User: Here are the target, the ABC transporter ATP-binding protein YvcR from Bacillota, and a 67-residue minibinder.

Target: MTEILKVTGLSKVYSGKVTTRALTDIQLTIHKGEFVGVMGPSGSGKTTLLNMVSTIDTPSSGDVLINGHNPHLLKKKDLAAFRRRELGFVFQDFNLLDTLTVAENIVLPLTLDRQKLSDIEQKLAQVAERLGITDILNKRTYEISGGQRQRAAIARAIIPGPSLLLADEPTGALIRILHASLWKP

Starting binder: QNDWTEEDLLRFLFNRATPVLLPSGRVIFRNGRTGEELAERKPTSVQIVYDEDDRILFIIATFRIAQ

Structure prediction before any mutation:
Amino acid sequence: MTEILKVTGLSKVYSGKVTTRALTDIQLTIHKGEFVGVMGPSGSGKTTLLNMVSTIDTPSSGDVLINGHNPHLLKKKDLAAFRRRELGFVFQDFNLLDTLTVAENIVLPLTLDRQKLSDIEQKLAQVAERLGITDILNKRTYEISGGQRQRAAIARAIIPGPSLLLADEPTGALIRILHASLWKP
Amino acid sequence: QNDWTEEDLLRFLFNRATPVLLPSGRVIFRNGRTGEELAERKPTSVQIVYDEDDRILFIIATFRIAQ
């Protein structure tokens, strides 16, 4: 079985008046074809784990391997490219850019990667059809419903074909959806 | 038959599915907007994450996605 994510001995400590261990000795392995839900109350450390896996923050100790490589060891330029290509994010507020159309928002990771226009157009058509948003691609983000914005954000997250898809939920029970590469053409 | 499909995953993302671990070890997923039950599945594994004082921080449930 192919390991997509392997977290070994992961700890995160915050310094302050009192030293607080937010995460202690976490072990987690996710294989291709697996999905993971992370459940617990707000403030319980789920976001800390997500931040370590997503490379937004750095572990105090332990290792995070994605496709066998530790992205925390990458230099700034390579780390930014890694996030853009290998990680998909769906946030509660969606973070769509109001100055861009729906289509432009969705393909932004591919444009930043300088992919060929014909490849971008093919990938966009496929993901838009799958998510039922083909008819809104030329609209602005403020012209579409909240549900349509969510679908556009999911489309943007999956269009590069990431190894991991990360999603956050507001309700105190948190779903982290870690998905190995089923979205790649 | 308890495996997730790709369409199930997308539907759960769209509905902001919220998981709840049952005493049976099964997980129900509720619509994050309405609370309506979307599905019930048995995870392939469950891991309880603890703090230094052995208090439960959060729970990790793993599921298989059908190919």

Where does the binder sit?

Reply: Binder residues 59 to 65 pair, backbone to backbone, with the target's G33 to M39, extending a sheet. The binder's first helix lies against target helix residues R130, L131, R151 and I154. Every structure and binding outcome discussed here is computed rather than measured.

User: With the starting binder as the current lead, what does E6L/L9I do?

Reply: Predicted affinity is about the same. In the binder's helix, L6 gives up the glutamate's salt bridge to target R130 but still touches it and adds target L182. I9 shifts from target F35 to L178, and binder F29 and R33 lose their contacts. Gains and losses may cancel.

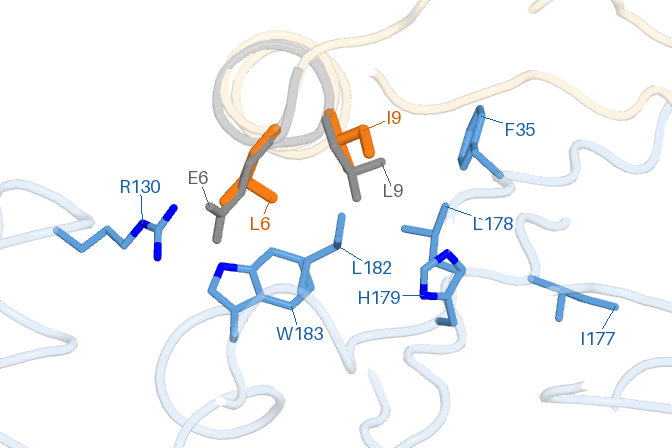
E6L/L9I near target F35, R130 and L182, with old side chains gray, new ones orange and target residues blue. Throughout, dashed lines are the polar contacts of just the one model drawn; only those that persist from model to model count as bonds in the text.

User: What about L9Y alone?

Reply: The calculation shows no real preference. The larger ring keeps target F35 and also reaches L178 and L182, so there appears to be room here, though filling it brings no evident reward.

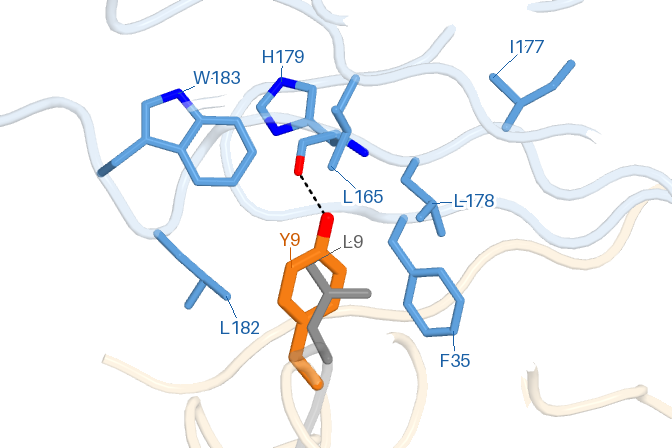
L9Y with target F35, L178 and L182.

User: And L9I/P19E?

Reply: This pair is expected to leave affinity essentially unchanged. I9 trades target F35 for L178 and W183. In the binder's first strand, E19 retains target M39, adds L174 and forms a salt bridge with R176. The cost of stripping water from those charges may offset their attraction.

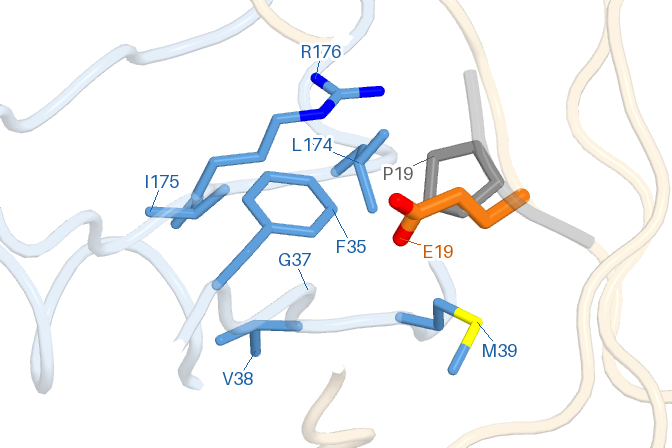
P19E beside target M39, L174 and R176.

User: How does I59W/F63W fare?

Reply: It is predicted to bind about as tightly as the current lead. Both tryptophans sit in the binder's pairing strand and preserve its backbone hydrogen bonds. W59 adds side-chain contact with target M39 and G40, while W63 rests on target F35 as the phenylalanine does. Elsewhere, binder L10 loses target L131.

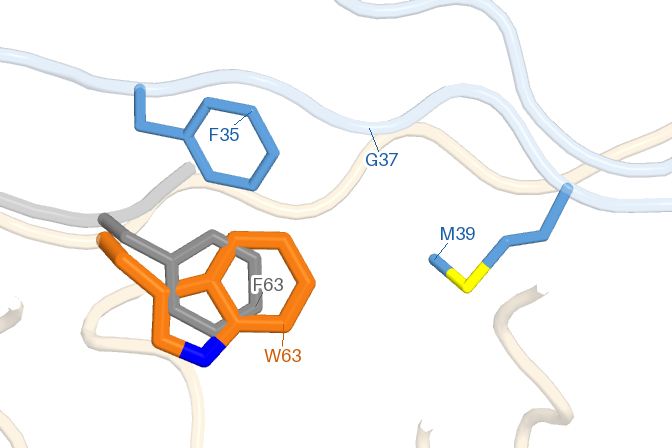
F63W with target F35, G37 and M39.

User: What happens with E6S?

Reply: Predicted affinity hardly moves. The short serine loses the salt bridge to target R130 and the contact with W183, only grazing R130 and L182. Together with the leucine variant, this suggests the bridge is dispensable, perhaps because binder E7 also pairs with that arginine.

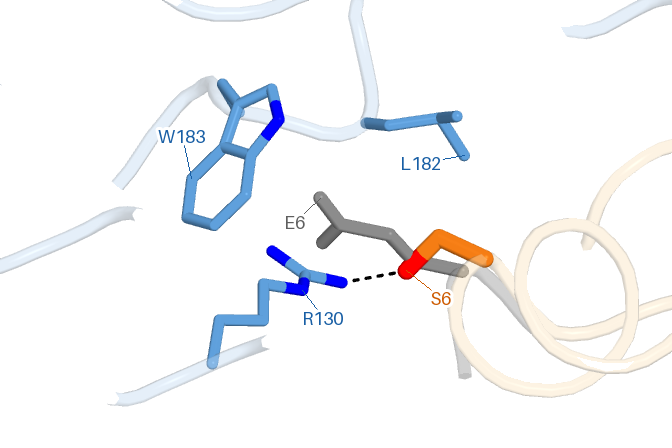
E6S near target R130, L182 and W183.

User: What does L10I/F63L do?

Reply: It is predicted to bind more weakly, so the starting binder remains the current lead. In the helix, I10 keeps target L131 but loses R130 and W183. L63 retains both its backbone hydrogen bond and its contact with target F35. Poorer helix packing or the missing aromatic ring could be responsible, and this variant cannot separate them.

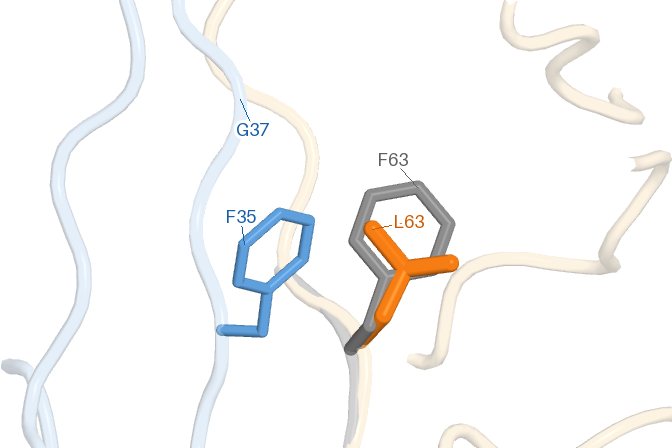
F63L beside target F35 and G37.

User: And P19L/L57Q?

Reply: Predicted affinity is higher, and this variant becomes the current lead. L19 holds target M39 and adds L174, and unlike proline it has the backbone NH that generally suits a strand. In the pairing strand, L57 offers only a backbone hydrogen bond to target S44, whereas Q57 lies against S44 and bonds to the target backbone at both A22 and S44. Binder L13 also gains target L178, while binder R33 loses its bond to Q150. Either replacement, or both, may supply the benefit.

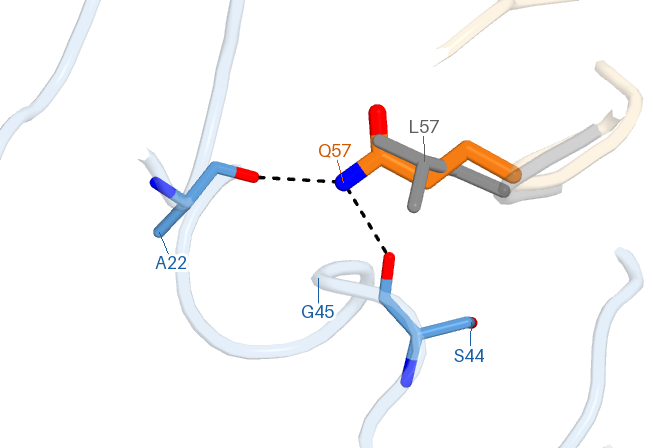
L57Q with target A22, S44 and G45.

User: On that background, what does L9V do?

Reply: It is expected neither to help nor to hurt. The smaller valine loses target F35 and only brushes L178 and L182, while the contacts of binder L13 and R16 rearrange. Position 9's contact with F35 therefore seems to contribute little.

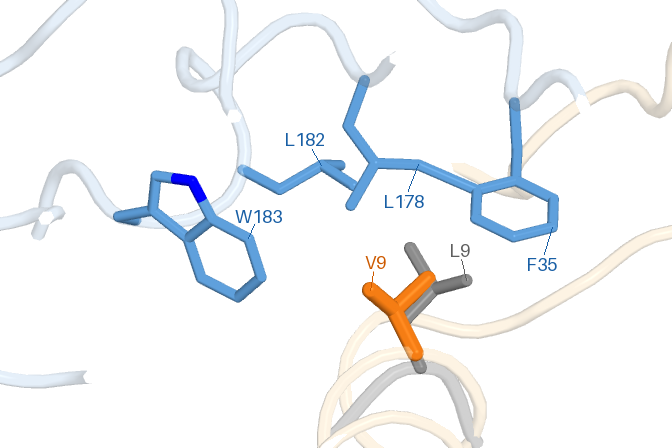
L9V near target F35, L178 and L182.

User: How about A61V?

Reply: Modelled binding stays level with the current lead. This pairing-strand residue keeps its backbone hydrogen bond to target G37, and its added methyl groups touch G37 and M39. Binder L13 loses target L178, which may offset that gain.

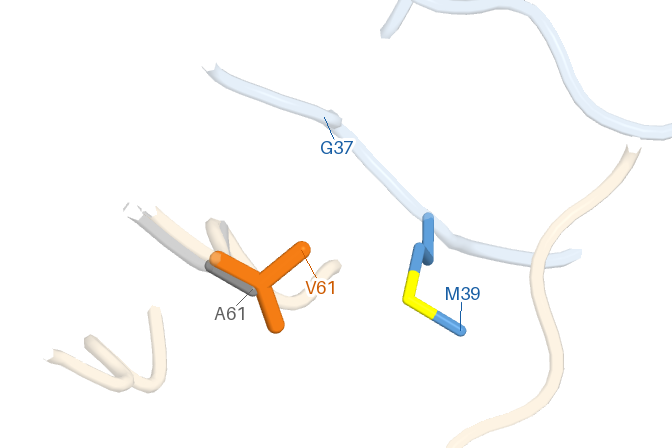
A61V beside target G37 and M39.

User: And L19M?

Reply: Predicted affinity is similar, so L19 stays. Methionine covers target M39 and L174 as leucine does and extends to G37, while binder L13 loses target L178 and binder A17 loses a backbone hydrogen bond to target R176. Either nonpolar side chain appears to suit this patch.

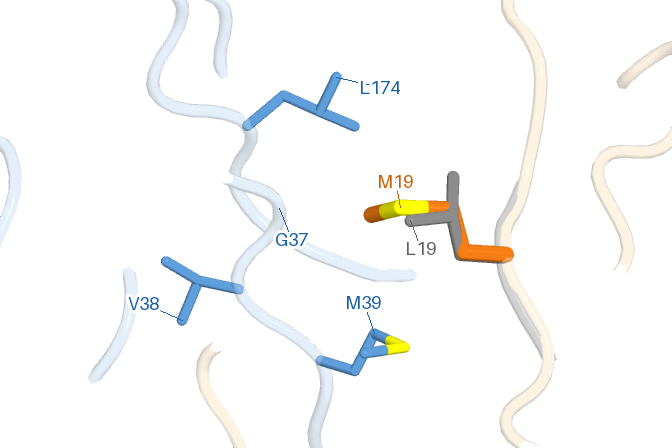
L19M with target G37, M39 and L174.

User: What does A61F do?

Reply: This replacement is expected to reduce affinity and is not kept. F61 preserves the backbone bond to target G37 and reaches M39, but binder L19 loses its own contact with that methionine. Since valine is tolerated, a likely reading is that the ring is too bulky and displaces a useful neighbor.

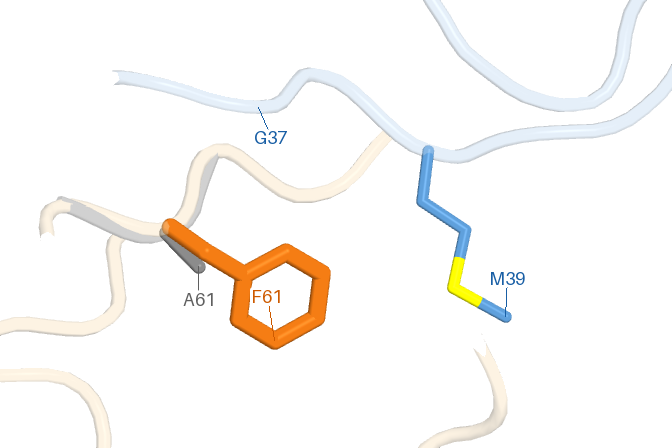
A61F beside target G37 and M39.

User: What about L9A/L19F?

Reply: The pair is disfavored by the calculation. A9 loses target F35 and scarcely reaches L178, while F19 keeps target M39 and L174 and adds G37. The tolerated V9 and M19 make much the same contacts, so contacts alone do not explain the decline. The current lead keeps both leucines.

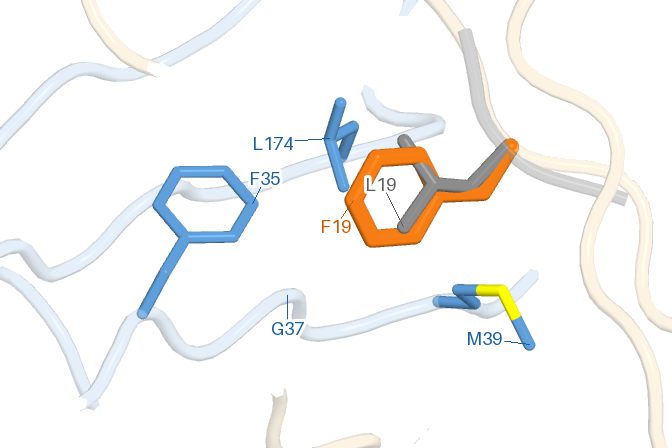
L19F with target G37, M39 and L174.

User: How does F14D/E52H compare?

Reply: It is predicted to bind about as well as the current lead. In the helix, D14 exchanges the ring's packing against target L131, R151 and I154 for a salt bridge with R151. In a binder loop, H52 still touches target R21 but loses the salt bridge to it. The changes may balance, and neither is carried forward.

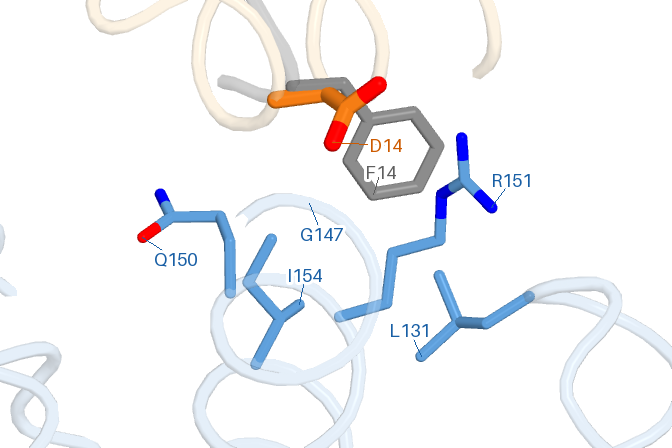
F14D near target L131, R151 and I154.

User: And F14I?

Reply: This variant is predicted to bind more tightly and becomes the current lead. I14 touches the same target residues as the phenylalanine, L131, R151 and I154, and neighboring binder L13 now reaches I154 too. The more compact side chain may let the helix settle better while preserving nonpolar contact, which aspartate does not.

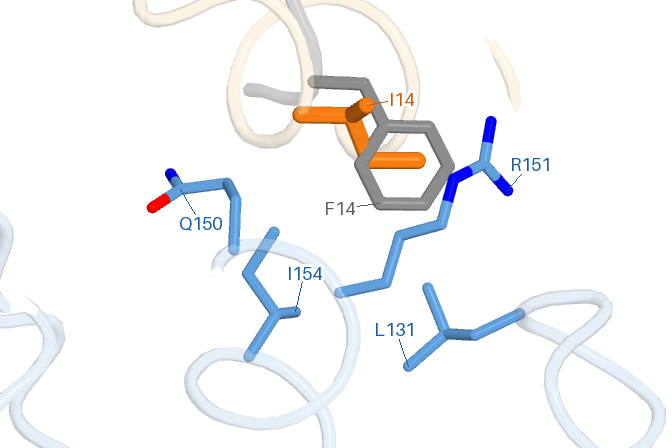
F14I with target L131, R151 and I154.

User: What happens with R16L/F63Q?

Reply: Predicted affinity is far lower, and the current lead stands. In the loop after the helix, L16 still touches target Q92 and Q150, but lacks the arginine's salt bridge to E169 and hydrogen bond to the Q92 backbone. Q63 maintains strand pairing but sets a polar amide against target F35. Binder E7 also loses its bridge to target R130, and binder V49 its contact with I26. Both replacements plausibly hurt, though their shares are unknown.

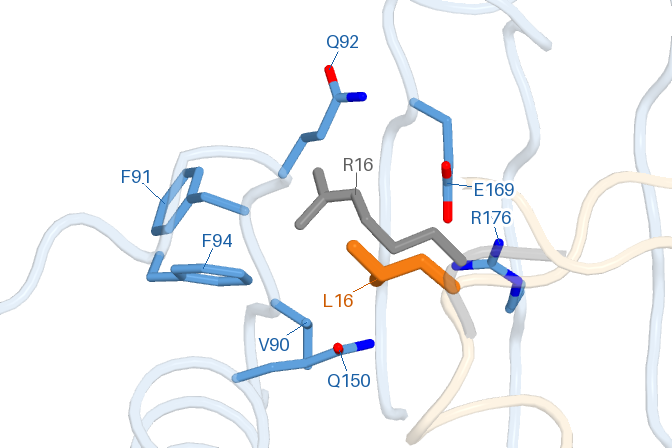
R16L near target Q92, Q150 and E169.

User: What does W4L do?

Reply: It is expected to enhance affinity, and it joins the current lead. In the loop before the helix, L4 leans on target F35 just as the tryptophan does, and binder I65 gains contact with target E34. Leucine may fit more easily here, but so small a contact change leaves the reason uncertain.

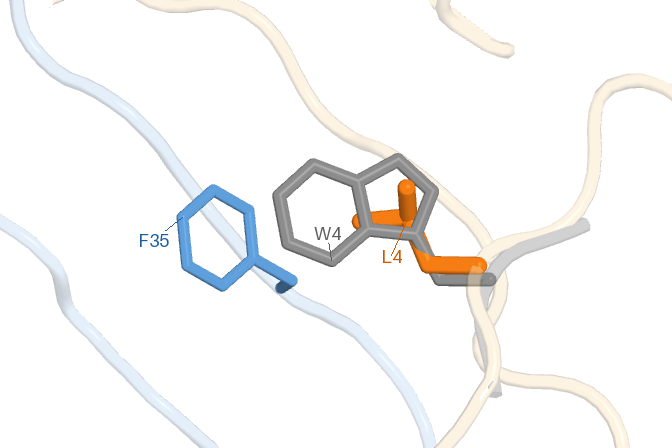
W4L beside target F35.

User: Which design comes out best overall?

Reply: The one carrying W4L/F14I/P19L/L57Q, which is predicted to bind far more tightly than the starting binder and has a confidently modelled interface.

Final binder: QNDLTEEDLLRFLINRATLVLLPSGRVIFRNGRTGEELAERKPTSVQIVYDEDDRIQFIIATFRIAQ

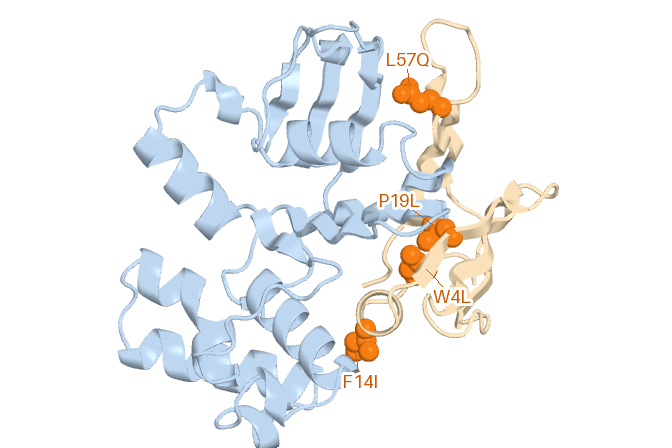
The whole final complex, with the target pale blue, the binder pale orange and the W4L/F14I/P19L/L57Q side chains as orange spheres.

User: What does this target want from a binder?

Reply: The predictions favor a strand paired along target G33 to M39, with moderately sized nonpolar side chains around it. Binder I59, A61, F63 and I65 supply the backbone bonds, and F58, never varied, sits among target L23, V38 and L49. Leucine is favored at binder position 4 against target F35, and isoleucine at 14 against target R151 and I154. Leucine or methionine at 19 covers target M39, and glutamine at 57 bonds to the target backbone, although L19 and Q57 show their benefit only as a pair.

The calculation also favors keeping binder L10 near target W183, R16 near target Q92 and E169, and an aromatic ring at 63, all on evidence from paired replacements. It disfavors phenylalanine at 61, where alanine or valine fits, and the combination of alanine at 9 with phenylalanine at 19. Positions 6 and 9 are otherwise permissive among the residues tried, and extra contacts or salt bridges do not by themselves raise predicted affinity.